Substitutions in a minibinder against bacterial inorganic diphosphatase

The target was a bacterial inorganic diphosphatase: MVSMFTKAIDFLGKTVSVHIDRPLHTKHPKHGWVYELNYGFVPHTKSPDREELDVYVIGVNKPVEKFAGVCVTIIHRTNDDDNKLIVVSEDQKEYY

The starting minibinder was: QKNLKLIIEIFKILPQIFPGYSEEEILKALEKLAKKLEKNKKKIKKIRLTIDGNETFIFYFLGDEEEEEQ

Co-folded model of the target and the binder:
Amino acid sequence: MVSMFTKAIDFLGKTVSVHIDRPLHTKHPKHGWVYELNYGFVPHTKSPDREELDVYVIGVNKPVEKFAGVCVTIIHRTNDDDNKLIVVSEDQKEYY
Amino acid sequence: QKNLKLIIEIFKILPQIFPGYSEEEILKALEKLAKKLEKNKKKIKKIRLTIDGNETFIFYFLGDEEEEEQ
Repeated sequence: MVSMFTKAIDFLGKTVSVHIDRPLHTKHPKHGWVYELNYGFVPHTKSPDREELDVYVIGVNKPVEKFAGVCVTIIHRTNDDDNKLIVVSEDQKEYY
Repeated sequence: QKNLKLIIEIFKILPQIFPGYSEEEILKALEKLAKKLEKNKKKIKKIRLTIDGNETFIFYFLGDEEEEEQ
């Protein structure tokens, strides 16, 4: 009844602290393509696929290792219950 | 127009998020998303899209200008 997984929807409109483990401009170690956005996760969260909740940061044109911003979009693929947060800096949220 | 910037940025990342789709399929889905976002005036916009027959995505967007004066 009570889910032990993090509900991605609870982050919509909230400030989110993000740990970036795939910084902008770094190369995917397996597939070879280059990350075009800072990609990371929200620490201490649980997704159904046993990983922390994934986050893409937009509007930041330099690689970073940590970021804090506002979640403005959630993309949920229902087939495998995969959720991605889209986070922007707080001073840019009015653009998006 | 505000949502247009966000949709453009999402388009840039969709191939990495959903690698099994052609650019044409992604573009058509984004156009449909943009039209549904324009019509949706709610504070939290929940938009369901089915891509290529069977895969379903739910997009949640913050609405703008939605006052709580129902």

All structures and effects on binding described here were computed, and none was measured.

Round 1 changed binder glutamate 55 to arginine and tyrosine 60 to phenylalanine, and ranked far lower. Glu55 had formed a salt bridge with target Arg77, and Tyr60 had rested against target Ile9 and Ile74. The variant could not be placed reliably. Repulsion between the arginines was a plausible cause, but the substitutions were not tested separately.

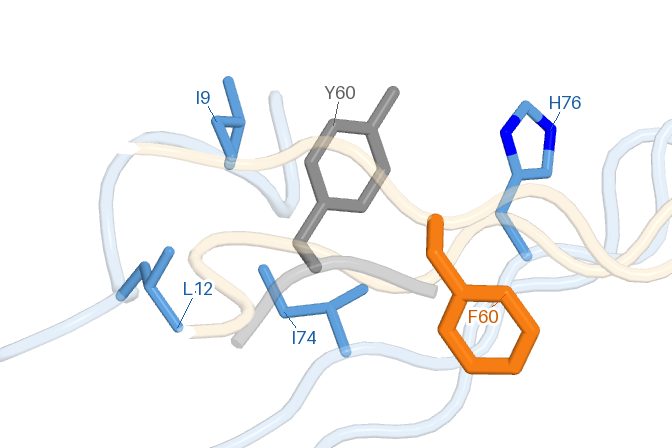
Tyrosine 60 to phenylalanine, overlaid on the earlier pose, with the old side chain gray, the new one orange, and target Ile9, Leu12, Ile74 and His76 blue. In every panel, a dashed line is a polar contact in that particular model; the text goes by what most predictions agree on, which may be fewer bonds.

In round 2, glutamine 16 to methionine with phenylalanine 57 to glutamate was predicted to be strongly deleterious. The original residues had touched target Trp33 and Arg77, respectively. No trustworthy complex emerged, so the contacts could not show what the replacements did.

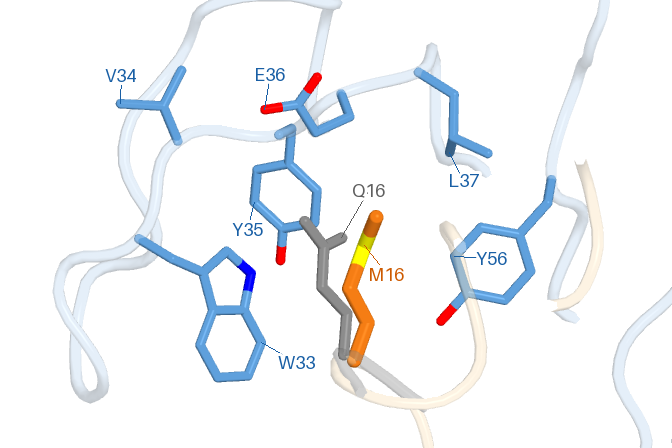
Glutamine 16 to methionine, near target Trp33, Tyr35, Leu37 and Tyr56.

Round 3, lysine 2 to glutamate, was predicted to be neutral. Lys2, in the binder's first helix, had lain against target Tyr95 and Tyr96, whereas Glu2 only grazed Tyr95. That packing apparently mattered little, or was offset by new contacts farther along the binder.

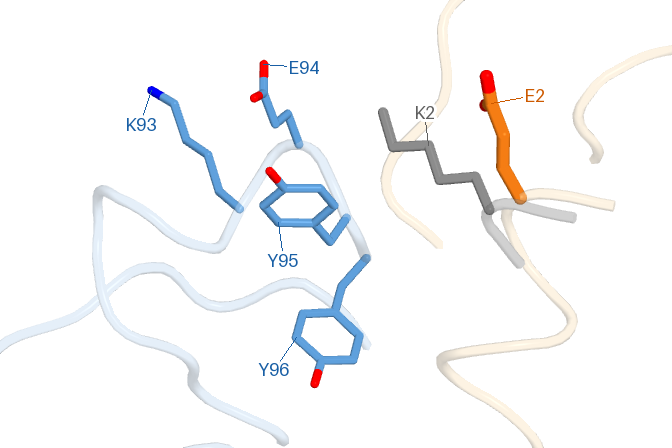
Lysine 2 to glutamate, beside target Glu94, Tyr95 and Tyr96.

Round 4 combined leucine 14 to methionine with isoleucine 58 to tyrosine, and the ranking hardly moved. Leu14 had just brushed target Ile75, while Met14 reached Trp33, Tyr35 and Leu37, though some other helix contacts disappeared. On the binder's second strand, Tyr58 kept the packing against target Thr78 and the backbone hydrogen bond to His76, a bond that needs no particular side chain.

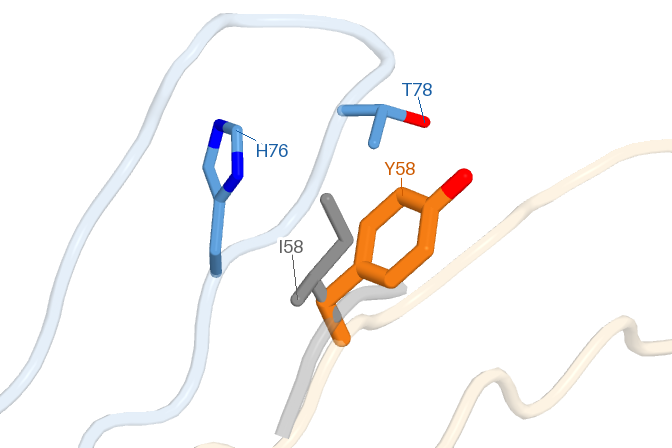
Isoleucine 58 to tyrosine, with target His76 and Thr78.

Leucine 14 to valine and glutamate 55 to aspartate, in round 5, ranked about level with the start. Val14 made no lasting target contact. The shorter Asp55 gave up the salt bridge to target Arg77 and hydrogen-bonded to Asn79, suggesting that the bridge was replaceable.

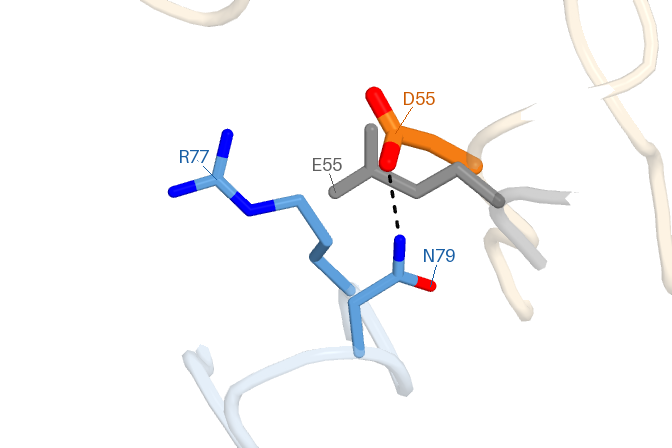
Glutamate 55 to aspartate, with target Arg77 and Asn79.

Round 6 tried lysine 2 to arginine and glutamine 16 to methionine, with a neutral prediction. Arg2 retained target Tyr96 but lost Tyr95, and Met16 exchanged target Trp33 for Tyr35 and Leu37. Methionine being tolerated here, Glu57 became the likelier culprit in round 2.

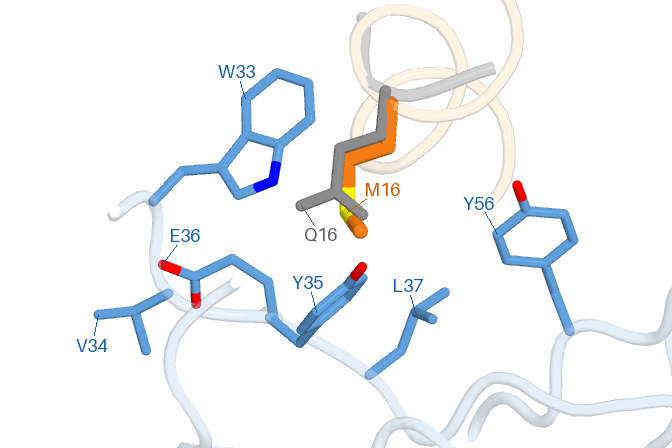
Glutamine 16 to methionine, among target Trp33, Tyr35 and Leu37.

Round 7 changed isoleucine 17 to methionine and phenylalanine 57 to leucine, ranked higher, and became the working design. Met17 kept the helix's contacts with target Tyr56 and Lys84 and added Ile75, while Leu57 met target Arg77 as phenylalanine had. The longer, flexible methionine may have fitted this largely hydrophobic patch better, although the gain belonged to the pair.

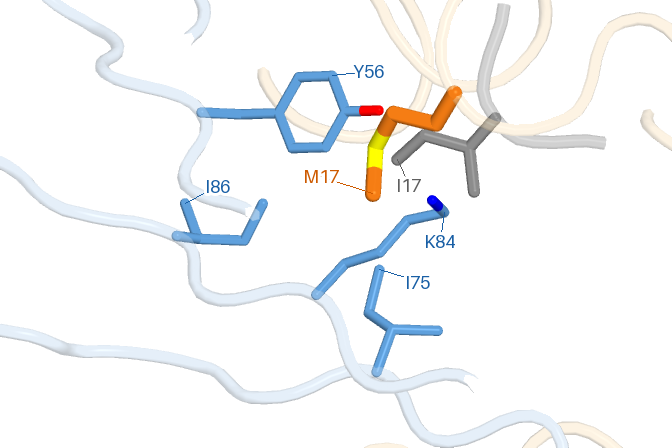
Isoleucine 17 to methionine, with target Tyr56, Ile75, Lys84 and Ile86.

In round 8, leucine 57 to isoleucine and leucine 62 to tyrosine were together predicted to be beneficial, and both were carried forward. Ile57 left target Arg77 and only skimmed Ile75 and His76, while binder Glu55 settled against that arginine. Tyr62 preserved the packing against target Leu12, Gly13 and Val72 and the backbone hydrogen bond to Val72. A flat ring can cover the surface over a glycine well, but the contacts did not reveal which substitution helped.

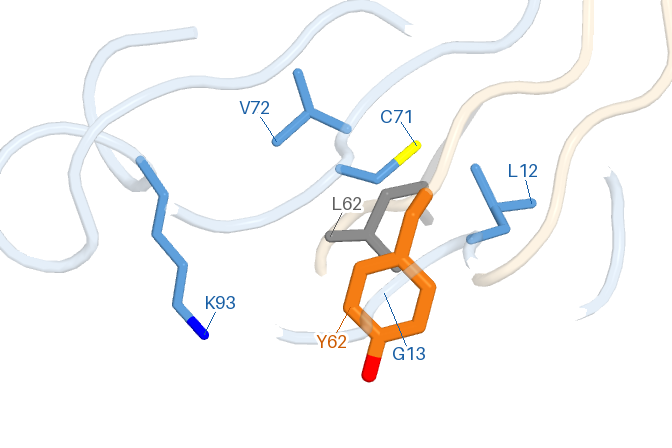
Leucine 62 to tyrosine, with target Leu12, Gly13 and Val72.

Glutamine 16 to glutamate, in round 9, left the ranking essentially unchanged and was not kept. Both side chains lay against target Trp33 and hydrogen-bonded to Tyr56, consistent with their similar shapes and shared ability to accept a hydrogen bond.

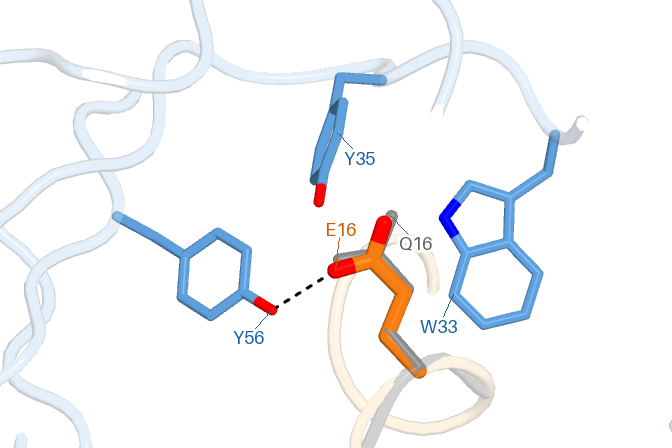
Glutamine 16 to glutamate, with target Trp33, Tyr35 and Tyr56.

Round 10 paired isoleucine 57 to valine with tyrosine 62 to phenylalanine and was predicted to be neutral, so the working design stood. Val57 remained at the margin of the interface, and Phe62 reproduced the tyrosine's contacts. The hydroxyl at position 62 therefore seemed dispensable.

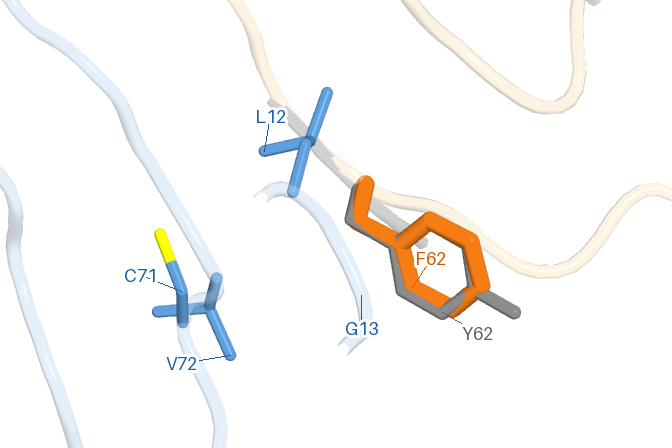
Tyrosine 62 to phenylalanine, beside target Leu12, Gly13 and Val72.

With isoleucine 13 to leucine and glutamate 55 to threonine, round 11 ranked lower. Ile13 had nestled among target Leu37, Tyr56, Ile75 and Ile86, but Leu13 reached only Glu36 and Leu37. Thr55 stayed against target Arg77 and lost the hydrogen bond to Asn79. Either the altered branching in a hydrophobic cluster or the missing polar contact could have been responsible.

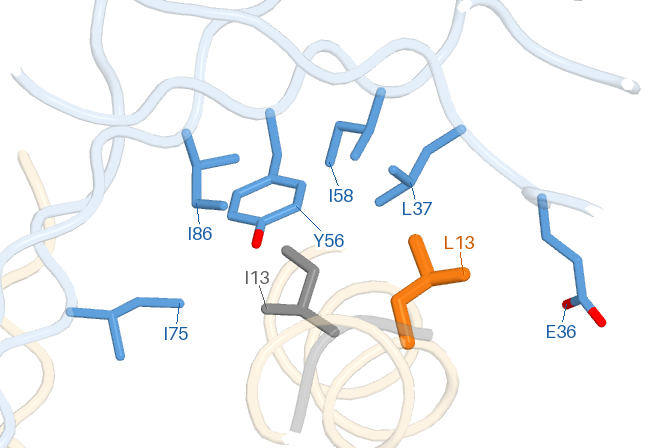
Isoleucine 13 to leucine, with target Glu36, Leu37, Tyr56, Ile75 and Ile86.

Round 12, lysine 5 to leucine with lysine 12 to glycine, was predicted to be deleterious. Leu5 still met target Tyr95 and Tyr96, but Gly12 lost the lysine's contacts with target Glu36 and Leu37, and neighbouring binder Ile13 withdrew from Ile75 and Ile86. Glycine may have both removed packing and loosened the helix, though its effect was not isolated.

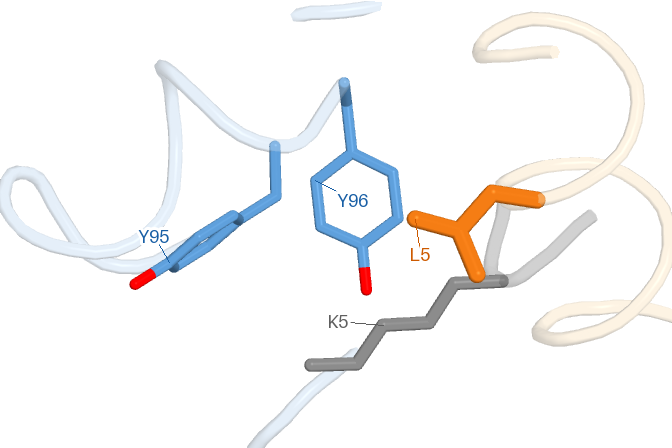
Lysine 5 to leucine, beside target Tyr95 and Tyr96.

Round 13 changed isoleucine 13 to valine and tyrosine 60 to glycine, and ranked far below the working design. The smaller Val13 kept target Tyr56 and Ile75 but no longer reached Leu37 or Ile86. Gly60 retained the backbone hydrogen bond to target Ile74 without the ring's packing against Ile9 and Ile74. Helix and strand had thus both shed hydrophobic contact.

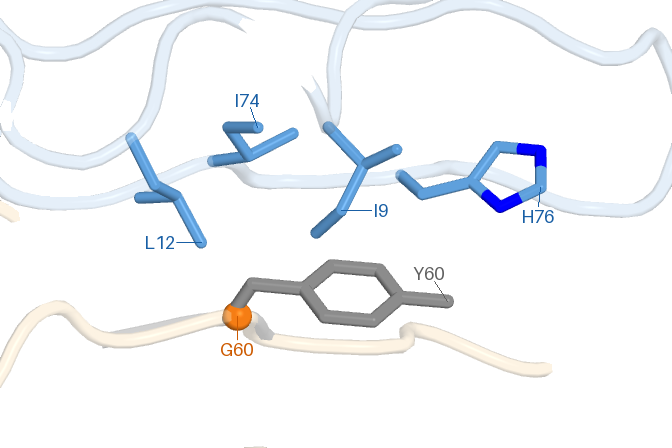
Tyrosine 60 to glycine, with target Ile9, Leu12, Ile74 and His76.

In round 14, lysine 12 to arginine with tyrosine 60 to glycine was predicted to be strongly deleterious. Arg12 formed a salt bridge with target Glu36 and a hydrogen bond to its backbone, but Gly60 lost its bond to target Ile74 and scarcely met the surface. Two large drops sharing Gly60 suggested that the ring mattered, probably both for covering the target's isoleucines and for keeping the strand ordered.

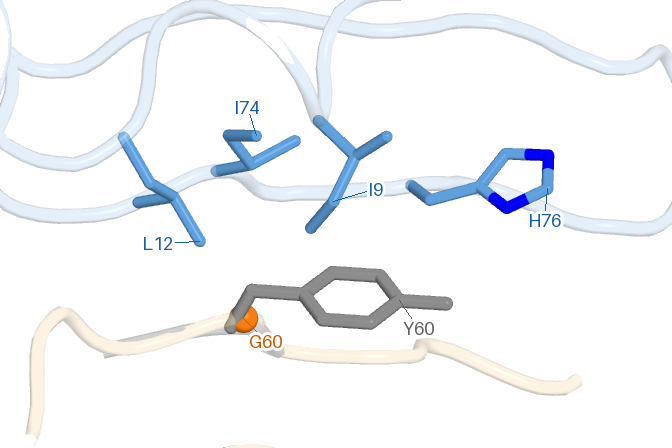
Tyrosine 60 to glycine, near target Ile9, Leu12 and Ile74.

Round 15 changed aspartate 64 to phenylalanine, which ranked higher and joined the working design. Asp64, in the loop after the second strand, had made no persistent target contact. Phe64 lay against target Gly13, Val70 and Lys93, and binder Tyr60 gained target Leu12. This lone substitution probably helped by burying more nonpolar surface, even though binder Tyr62 lost its packing against Val72 and binder Glu65 approached the like-charged target Glu94.

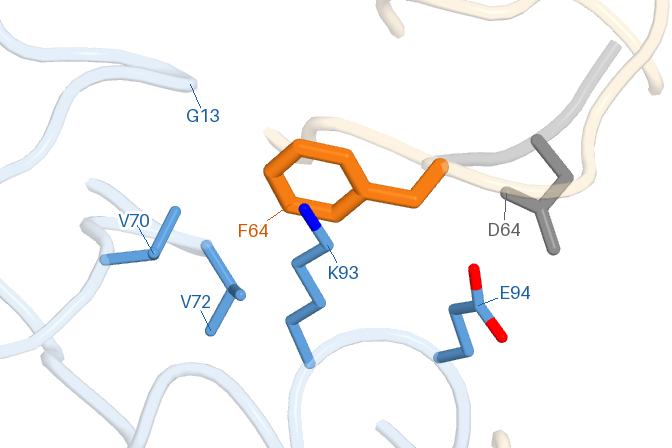
Aspartate 64 to phenylalanine, with target Gly13, Val70, Lys93 and Glu94.

Isoleucine 51 to valine and isoleucine 57 to leucine, in round 16, ranked much lower. Position 51, on the binder's first strand, had no stable target contact in either form. Leu57 touched target Ile75 and Arg77, while the helix contacts shifted, binder Lys12 losing Glu36 and Leu37 and binder Ile13 losing Tyr56. Since leucine had been acceptable in round 7, altered packing within the binder was a possibility, but the local contacts did not explain the drop.

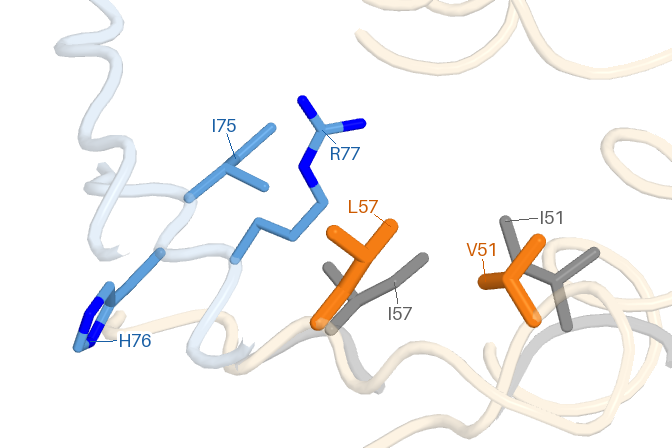
Isoleucine 57 to leucine and isoleucine 51 to valine, with target Ile75, His76 and Arg77.

Round 17, glutamate 9 to asparagine, was predicted to be deleterious. Both residues touched target Ile58, but elsewhere binder Phe64 lost Gly13 and Val70 and binder Tyr60 lost Leu12. Asparagine suits a helix less well than glutamate and may have changed how the binder sat, although that link was uncertain.

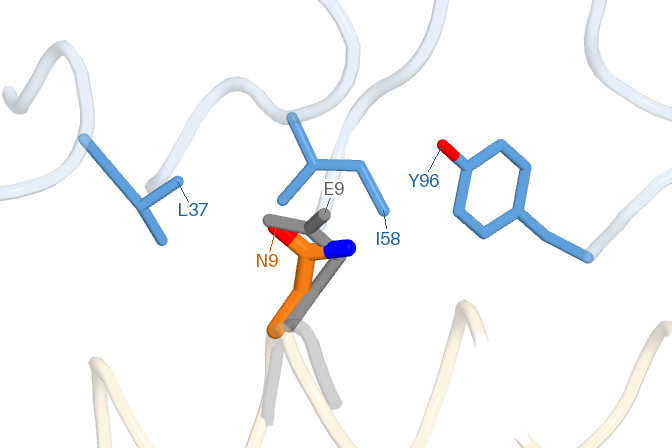
Glutamate 9 to asparagine, with target Leu37, Ile58 and Tyr96.

The best design was the one from round 15, which ranked far higher than the start and had a confidently predicted interface. It carried isoleucine 17 to methionine, phenylalanine 57 to isoleucine, leucine 62 to tyrosine and aspartate 64 to phenylalanine.

Its sequence was: QKNLKLIIEIFKILPQMFPGYSEEEILKALEKLAKKLEKNKKKIKKIRLTIDGNETIIFYFYGFEEEEEQ

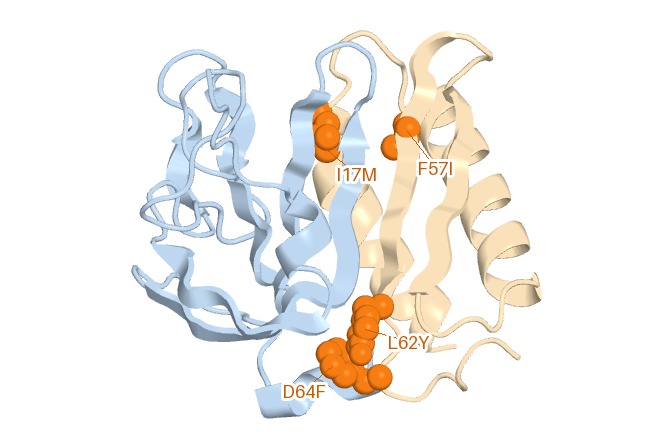
The whole final complex, with the target pale blue, the binder pale orange and the side chains that differ from the start as orange spheres.

Taken together, the predictions favored a binder strand whose backbone paired with target His76, Ile74 and Val72 through positions 58, 60 and 62. They favored aromatic side chains along and just beyond it: tyrosine at 60 over target Ile9 and Ile74, tyrosine or phenylalanine at 62 over Leu12 and Gly13, and phenylalanine at 64 against Val70, the only gain traced to a single substitution. On the binder helix, the preferred set was isoleucine at 13 in the target's hydrophobic cluster and methionine at 17 reaching Ile75, supported by the long, helix-friendly Glu9 and Lys12.

Binder positions 2, 14, 16 and 58 were more forgiving. Position 55 accepted either acidic residue near target Arg77 and Asn79, and 57 accepted isoleucine or valine. The predictions argued against glycine at 60 and asparagine at 9 and, less certainly because they came in pairs, against glycine at 12, leucine or valine at 13, arginine or threonine at 55, glutamate at 57, and valine at 51 combined with leucine at 57.